A phenylalanine on one of the target's helices lay amid the binding site, with valine and leucine side chains nearby and an exposed strand edge alongside. The target was the antitoxin SocA-like Panacea domain-containing protein from Lactobacillaceae, and the binder was a 67-residue minibinder. All structures and effects on binding described here were computed, not measured.

Target sequence: MVPTEGALLADLQRYNPYFRQFTYSDTVADFVDTLTILQSLDAVDVAAYLHRTIKPRLTSFTLQKVLYFVYAEYLTKFGVPPFRANFVAFDNGPVEKDVYRLRKWQEHSLDDNYHFEEKVIGSPHEDLIPFITDVYAEYGEHFRDMNDEAQNLTHRPGTPWSEARQHGQNTPITETAIIERHRFEQI

Starting binder: SEEEALREVAADIVARVHERAPGIEVRVEPRTLPDGRVLFLAYTRDLDAPGAAETPPQKHIIPFPRR

The predicted pose of the binder on its target:
């Protein structure tokens, strides 16, 4: 049996598009560790962190945009999602369904949620904290100042949102679409 | 046999996932490429996530270890 090395696997994904829909782990141990960490952190935990720590307080609309860009920037850079999420293509951009439902029906539930800190601080995933800070530093003012459709980064041609919208309203935005197309919505 | 060895590796991966991340549904398939290289394709679903039954599984590649 011929072992597959990381560099050889990248070449495989380049020459065979079928494998581009797959996320690569260097070892079985890395695969298992990644699943363990990702299972413990979800989108609501991260949204609560953003809601409590970013000043001035984010609107529900801006919160969703920041949440999506943290997710997409991390996934694109590291090849694995930073937390569990289900983003769908709403009219105004990507929306995480659990955060949307929570904010619509249970507006104060984020104020008391410290699960992000409980799960992240002191864990292998602690580097997510400065990562979030950097994403917000780069994109935060844009999302706060956005007043019209032309300024909506996610609606540019070729983006994950634009691709999903071709298949209907509220279509899921896949990890593959983000990995392949997030570059079109970056500033 | 080689097929039995590959199935044992796949089963070990599944067992390790179940031990460390019990809320994750996982299926692992060995895949032999035309050039003889072996990969393990893993399909995972977080059973604790909202809408899990309707969410497509996440797809992973795990290389065949050298040692």
């Amino acid at each position: 049996m011929v072992p597959t090395e990381g560099a050889l696997l990248a070449d495989l994904q380049r020459y065979n598009p079928y494998f581009r829909q797959f996320t690569y782990s260097d070892t079985v141990a890395d695969f298992v560790d990644t699943l363990t960490i990702l299972q413990s952190l979800d989108a609501v935990d991260v949204a609560a962190y953003l809601h409590r720590t970013i000043k001035p307080r984010l609107t529900s609309f801006t919160l969703q945009k920041v949440l999506y860009f943290v997710y997409a920037e991390y996934l694109t850079k590291f090849g694995v999602p930073p937390f569990r999420a289900n983003f769908v293509a709403f009219d105004n951009g990507p929306v995480e369904k659990d955060v949307y439902r929570l904010r619509k029906w249970q507006e104060h539930s984020l104020d008391d949620n410290y699960h992000f800190e409980e799960k992240v601080i002191g864990s292998p995933h602690e580097d997510l904290i400065p990562f979030i800070t950097d994403v917000y530093a780069e994109y935060g003012e844009h999302f706060r100042d956005m007043n019209d459709e032309a300024q909506n980064l996610t609606h540019r041609p070729g983006t994950p949102w634009s691709e999903a919208r071709q298949h209907g309203q509220n279509t899921p935005i896949t990890e593959t679409a983000i990995i392949e197309r997030h570059r079109f919505e970056q500033i | 046999s080689e097929e039995e060895a590959l199935r044992e590796v796949a089963a070990d991966i599944v067992a390790r996932v179940h031990e460390r991340a019990p809320g994750i549904e996982v299926r692992v398939e060995p895949r032999t490429l035309p050039d003889g290289r072996v990969l393990f394709l893993a399909y995972t679903r977080d059973l604790d996530a909202p809408g899990a039954a309707e969410t497509p599984p996440q797809k992973h590649i795990i290389p065949f270890p050298r040692r």

In the starting model, the binder's first helix rested against target V28, F31 and L35, while its third strand paired with the target backbone at T23 and S25. Each mutant was made from, and compared with, the best design up to that point, called the working design.

## Mutant 1: G23T, I24F, L39Y, A49Q

Binder G23 and I24, at the entrance to the first strand, only grazed target Q39. L39 in the second strand packed against target T4, L12 and F19, and loop residue A49 brushed target R84. The combination was computed to be favorable and became the working design.

The new threonine hydrogen-bonded to target Q39 and R84, and the phenylalanine covered target L35, L38 and Q39. The glutamine reached the backbone of target A85, while the tyrosine retained only target L12. Longer reach at the previously marginal positions probably helped, although no mutation was isolated.

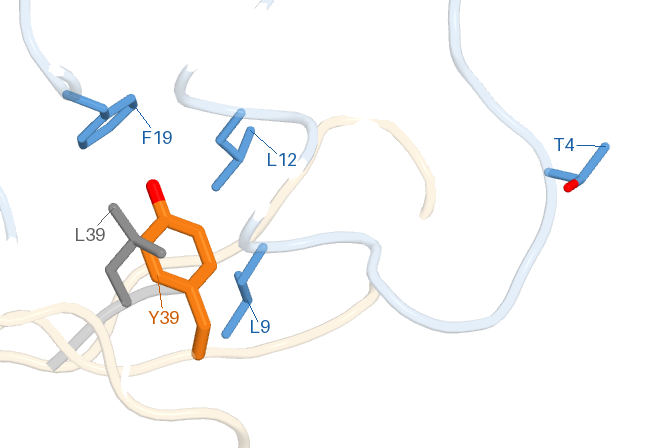
L39Y near target T4, L12 and F19, with the old side chain gray, the new one orange and target residues blue. Only one of the repeated predictions is pictured each time, with dashes for its possible hydrogen bonds; the description keeps to bonds found in a majority of the models.

## Mutant 2: Q58S, H60Y

Both mutations lay in the binder's third strand, where Q58 touched target V80 and P81 and H60 touched target F31. Computed binding went up sharply, and both were carried forward.

The serine hydrogen-bonded to the backbone of target G79 and stayed against V80. The tyrosine spanned target T23, F31 and L35. Its larger ring plausibly covered this mostly nonpolar surface better than histidine, though the serine may have shared in the gain.

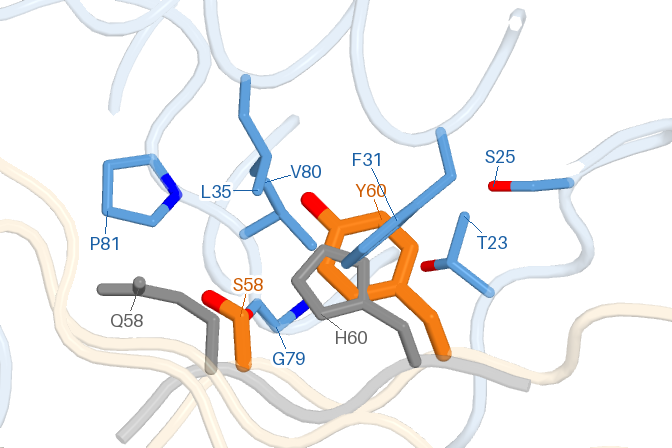
H60Y and Q58S with target T23, F31, L35, G79 and V80.

## Mutant 3: V17E

Binder V17, in the first helix, packed against target F31 and L35. Glutamate was predicted to weaken binding greatly and was not kept.

No reliable pose emerged. The likely cause was the cost of burying a carboxylate against hydrophobic side chains that could not compensate for its lost water.

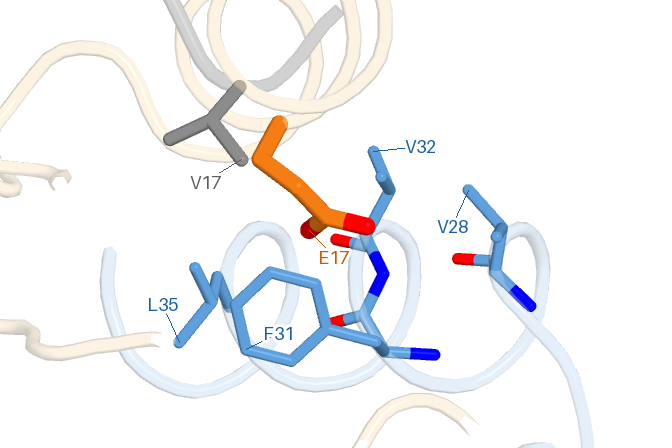
V17E laid onto the earlier pose, beside target F31 and L35.

## Mutant 4: T23G, S58I, K59P, Y60D

Binder T23 hydrogen-bonded to target Q39 and R84. In the third strand, S58 contacted target G79 and V80, K59 paired with the backbone of target T23, and Y60 covered target T23, F31 and L35. The set was computed to be strongly unfavorable and was discarded.

The complex could not be modelled with confidence. Proline lacks the amide hydrogen used in strand pairing, and aspartate would put charge on a nonpolar patch. Either could have contributed.

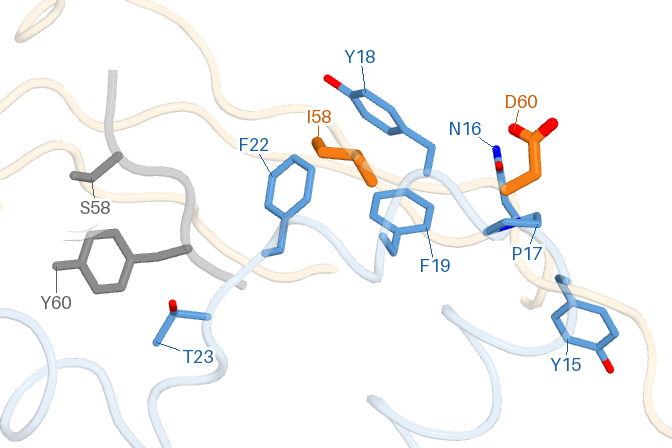
Y60D and S58I laid onto the earlier pose, with target Y18, F19, F22 and T23.

## Mutant 5: T55N

Binder T55, in the loop before the third strand, rested against target E175. With asparagine, computed binding went up, and this mutant became the working design.

N55 kept that packing and added a hydrogen bond to target E175, suggesting that a neutral amide suited this acidic neighbor. Elsewhere, binder K59 gained a hydrogen bond to target Y18, so small adjustments may also have helped.

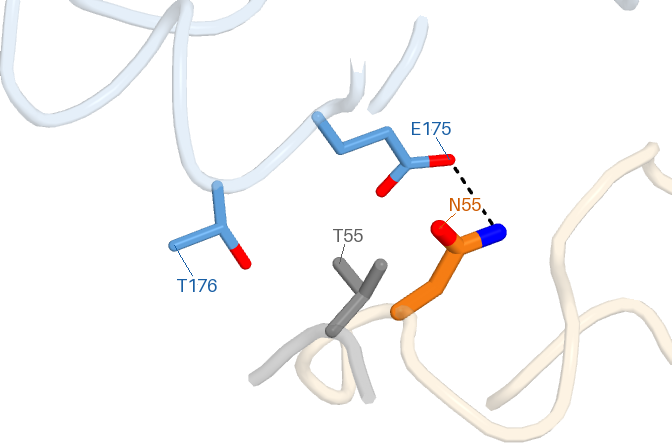
T55N beside target E175 and T176.

## Mutant 6: A21T, Y60H

Binder A21, just past the first helix, touched target L35, while Y60 lay across target T23, F31, L35 and V80. The pair was predicted to weaken binding substantially, and the working design stood.

The threonine extended its contacts to target T36 and Q39, but the histidine retained only F31. This mirrored mutant 2 and pointed to the tyrosine's broad coverage, although a penalty from A21T could not be excluded.

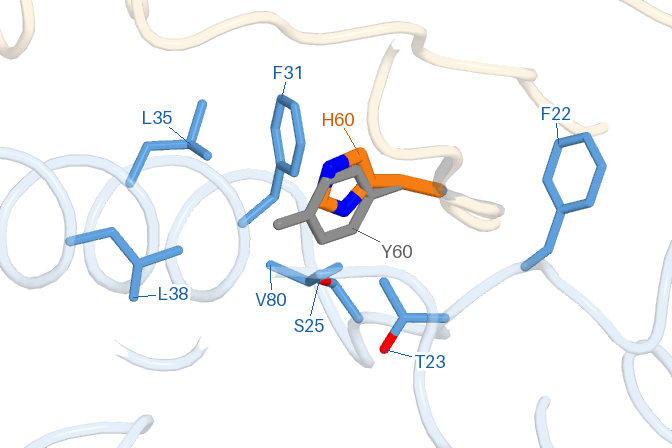
Y60H with target T23, F31, L35 and V80.

## Mutant 7: V38Y, P56R

Binder V38, in the second strand, packed on target M1 and paired with the backbone of target V2. Loop residue P56 skimmed target E175, T176 and I179. Computed binding fell steeply, and neither mutation was retained.

The tyrosine made no stable contact, and binder E2 and L6 also lost target M1. The arginine merely brushed target E175, forming no salt bridge. The bulky ring may have dislodged the target's N-terminus, though losing the proline could also have loosened the loop.

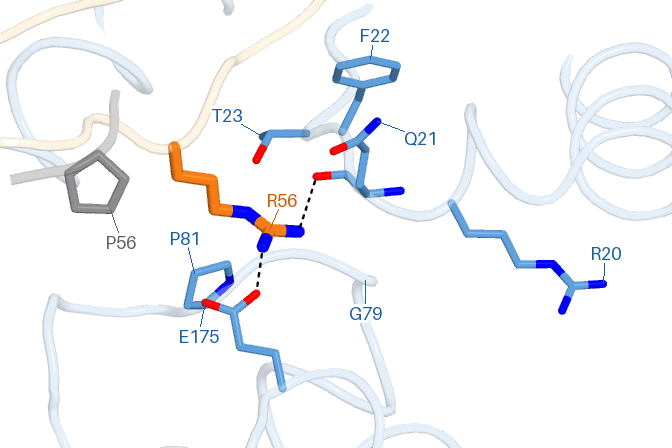
P56R, with the old binder laid onto the new pose, near target G79, P81 and E175.

## Mutant 8: Y39F

Binder Y39 packed against target L8 and L12 from the second strand. Removing its hydroxyl left computed binding essentially unchanged, so tyrosine stayed.

Phenylalanine kept both leucine contacts and added target F19. The hydroxyl therefore appeared dispensable, with the ring supplying the useful packing.

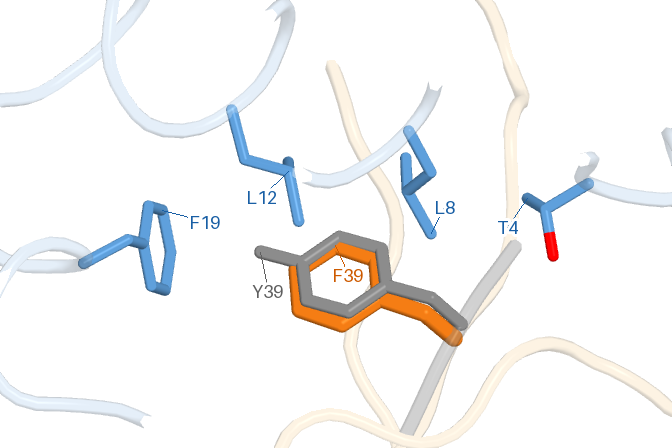
Y39F among target L8, L12 and F19.

## Mutant 9: Q49E, I61T

Binder Q49 hydrogen-bonded from its loop to target Y71 and the backbone of A85. I61, in the third strand, sat among target L8, L12, F19, F22 and Y24. These mutations were computed to be highly unfavorable and were dropped.

Glutamate, which lacks glutamine's side-chain donor, made no lasting contact. Threonine preserved the strand pairing and hydrogen-bonded to target Q13, but lost L8, L12 and Y24. Backbone pairing apparently could not offset the combined polar and hydrophobic losses.

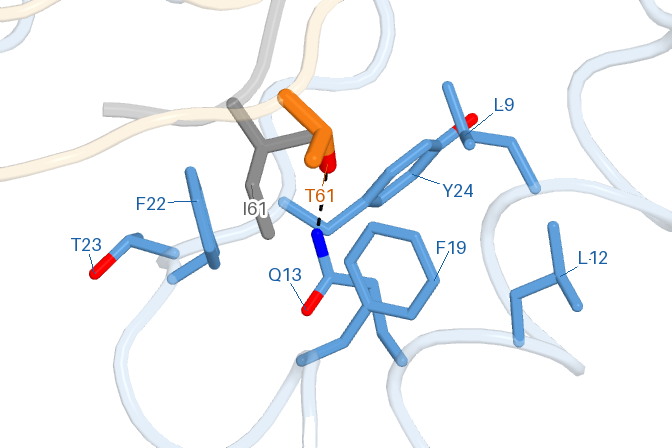
I61T with target L12, Q13, F19, F22 and Y24.

## Mutant 10: A42L, Y60V

Binder A42, in the second strand, touched target F31, as did Y60 within its wider patch. A large drop in computed binding followed, and the working design was unchanged.

Leucine gained no new partner, while valine kept only target F31. Hydrophobicity at binder position 60 seemed insufficient without the ring's reach, although crowding by the leucine was also possible.

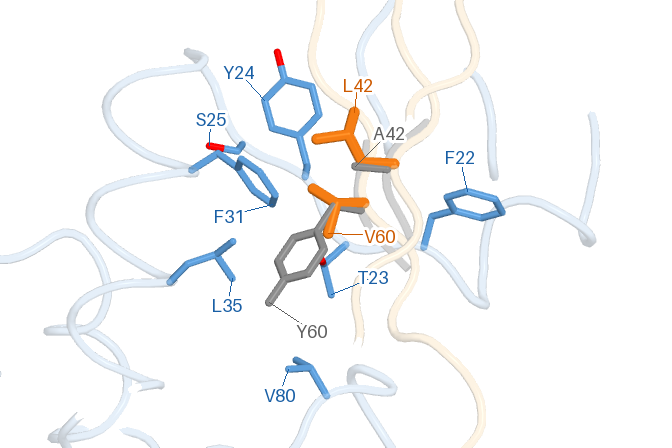
Y60V and A42L with target T23, F31, L35 and V80.

## Mutant 11: I13Q, R37Q, Y43P, D48N

Binder I13, in the first helix, packed on target V28 and F31. In the second strand, R37 touched target V2 and T4 and formed a salt bridge with D11, while Y43 touched target F22. Loop residue D48 formed a salt bridge with target R84. The mutant was predicted to weaken binding severely and was set aside.

Both salt bridges disappeared, Q13 of the binder lost target F31, and the proline had no steady partner. Proline may also have distorted the strand, but the individual costs could not be separated.

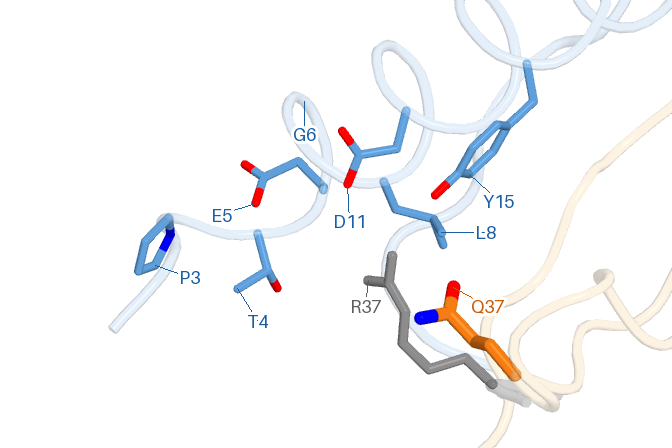
R37Q near target T4, L8 and D11.

## Mutant 12: Y39E, D48E

Binder Y39 lay on target L8 and L12, and D48 paired with target R84. Computed binding went down markedly, and the pair was not adopted.

No dependable pose was obtained. Because D48E preserved the charge, the likelier problem was placing glutamate against the leucines, where leucine, tyrosine and phenylalanine had all been accommodated.

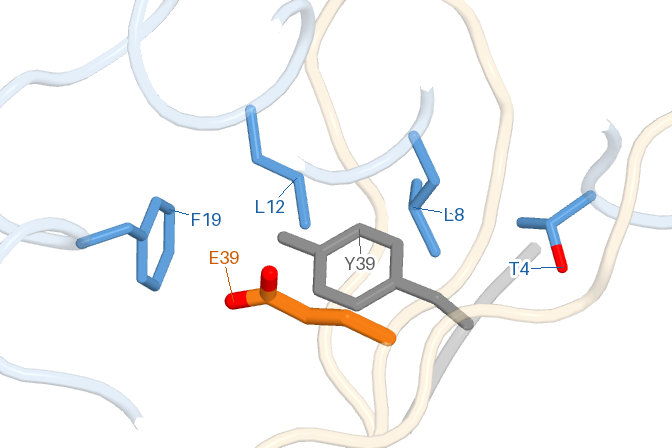
Y39E laid onto the earlier pose, beside target L8, L12 and F19.

## Mutant 13: A21F, R37K, A42K, D48S

Binder A21 and A42 touched target L35 and F31, respectively, while R37 and D48 formed salt bridges with target D11 and R84. The combination was computed to be very unfavorable and was abandoned.

Its placement on the target was uncertain. Large side chains at the closely packed alanines may have caused crowding, with the lysine at position 42 also bringing charge against target F31.

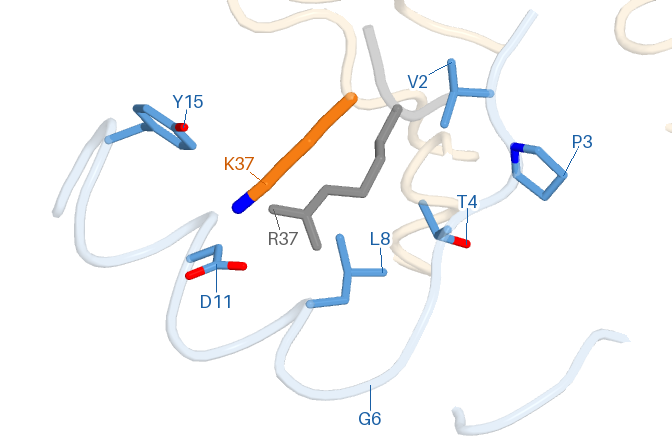
R37K laid onto the earlier pose, near target V2, T4 and D11.

## Mutant 14: L33Y, Y39T, N55Y, Y60I

Binder L33, in the first strand, packed on target L12 and Y15. Y39 touched target L8 and L12, N55 hydrogen-bonded to target E175, and Y60 covered the patch around target F31. Computed binding dropped far below that of the working design, which was retained.

Without a trustworthy pose, the cause remained unclear. Replacing both tyrosines with smaller, branched residues might have left their hydrophobic patches poorly filled.

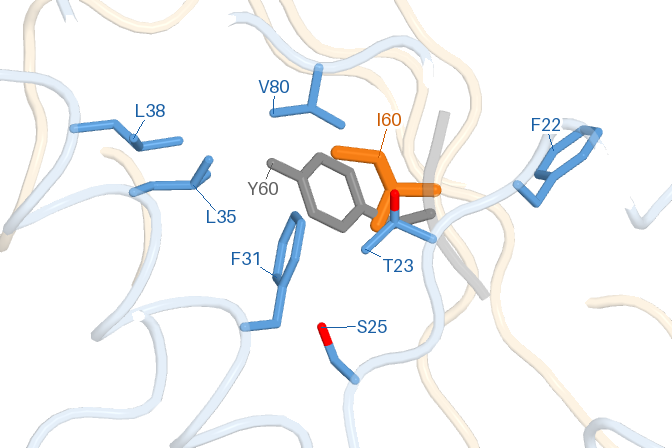
Y60I laid onto the earlier pose, with target T23, F31, L35 and V80.

## Mutant 15: L41Y, Q49Y, K59E, I61T

Binder L41, in the second strand, packed on target F19 and F22, which I61 also touched. Q49 hydrogen-bonded to target Y71 and A85, and K59 to target Y18. This set was predicted to weaken binding considerably and went no further.

No convincing complex was produced. As in mutant 9, Q49 and I61 were replaced together, so their importance could not be separated from each other or from the accompanying mutations.

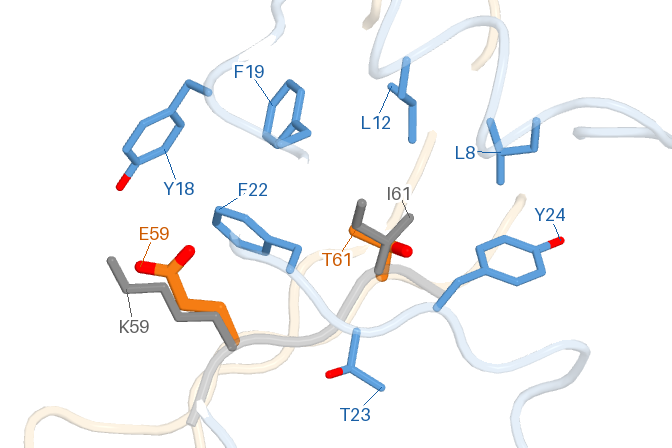
I61T and K59E laid onto the earlier pose, with target Y18, F19, F22 and Y24.

## Mutant 16: E2I

Binder E2, at the start of the first helix, packed against target M1 and hydrogen-bonded to its backbone. Isoleucine was computed to be roughly neutral and was not carried forward.

It scarcely touched target M1, and nearby contacts rearranged, including loss of the salt bridge between binder R37 and target D11. These peripheral interactions seemed replaceable.

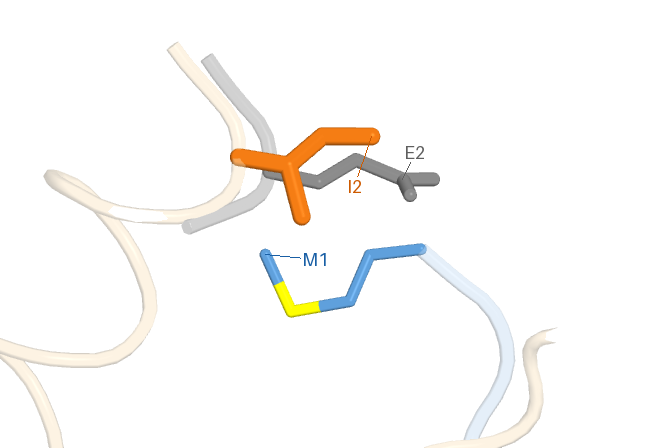
E2I beside target M1.

## Mutant 17: E2I, T23G, N55E, F64L

Binder E2 contacted target M1, T23 hydrogen-bonded to target Q39 and R84, and N55 to target E175. F64, in the binder's tail, packed on target M1 and P3 and made a backbone hydrogen bond to T4. Computed binding went down, and the mutant was not kept.

The isoleucine and leucine made no persistent contacts, and glycine only grazed target Q39. Glutamate hydrogen-bonded to target E175 and T176 but brought like charges together. Since E2I alone had been neutral, the other mutations probably accounted for the decline.

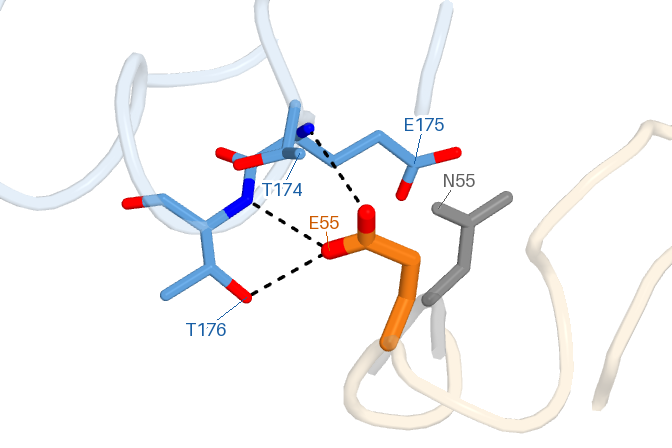
N55E beside target T174, E175 and T176.

## Mutant 18: R16P, Y43F, D48S, K59R

Binder R16, in the first helix, lightly touched target V28, A29 and V32. Y43 and K59 packed on target F22, with K59 also hydrogen-bonding to target Y18, and D48 paired with target R84. Computed binding stayed about level, leaving the working design in place.

Proline packed on target V32, phenylalanine kept F22, and serine hydrogen-bonded to R84. Arginine lost target Y18 but preserved the F22 contact and strand pairing. Retaining most partners probably explained the tolerance, although gains and losses may have cancelled.

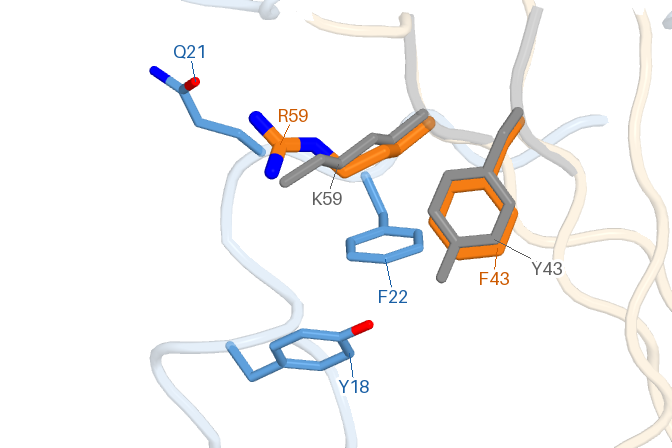
K59R and Y43F with target Y18, Q21 and F22.

## The final design and the target's preferences

The best design overall was mutant 5, which carried G23T, I24F, L39Y, A49Q, T55N, Q58S and H60Y. It had a confidently modelled interface and was predicted to bind far more strongly than the starting design.

Final binder: SEEEALREVAADIVARVHERAPTFEVRVEPRTLPDGRVYFLAYTRDLDQPGAAENPPSKYIIPFPRR

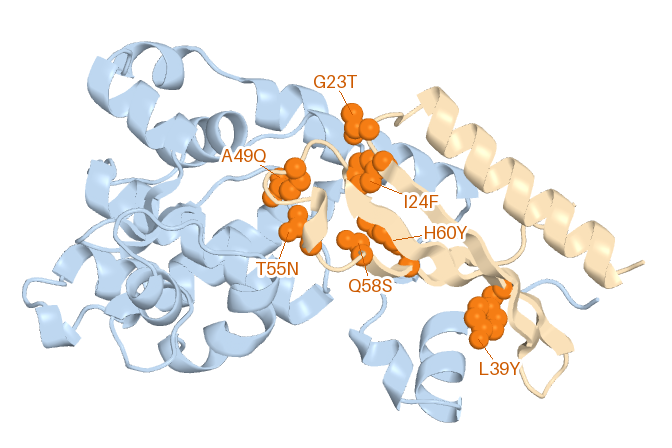
The final complex, with the target pale blue, the binder pale orange and side chains that differ from the start shown as orange spheres.

The predictions favored nonpolar coverage of two target surfaces, joined by backbone pairing of binder positions 59 and 61 with target T23 and S25. Around target F31 and L35, they favored valine at binder position 17 and tyrosine at 60, supported by I13, F24 and small residues at 21 and 42. Around target L8, L12, F19 and F22, they favored isoleucine at binder position 61 and either tyrosine or phenylalanine at 39, with L41 and an aromatic ring at 43 alongside.

At the rim, the favored binder residues were neutral hydrogen-bonding ones: T23 toward target Q39 and R84, Q49 toward target Y71 and A85, and N55 toward target E175. Binder positions 2 and 48 appeared more flexible.

The predictions argued against charge on the hydrophobic surfaces, most directly at binder position 17. With less certainty, because the mutations came in groups, they also disfavored smaller residues at binder positions 60 and 61, added bulk at 38 and 42, proline in the interface strands, and an acid facing target E175.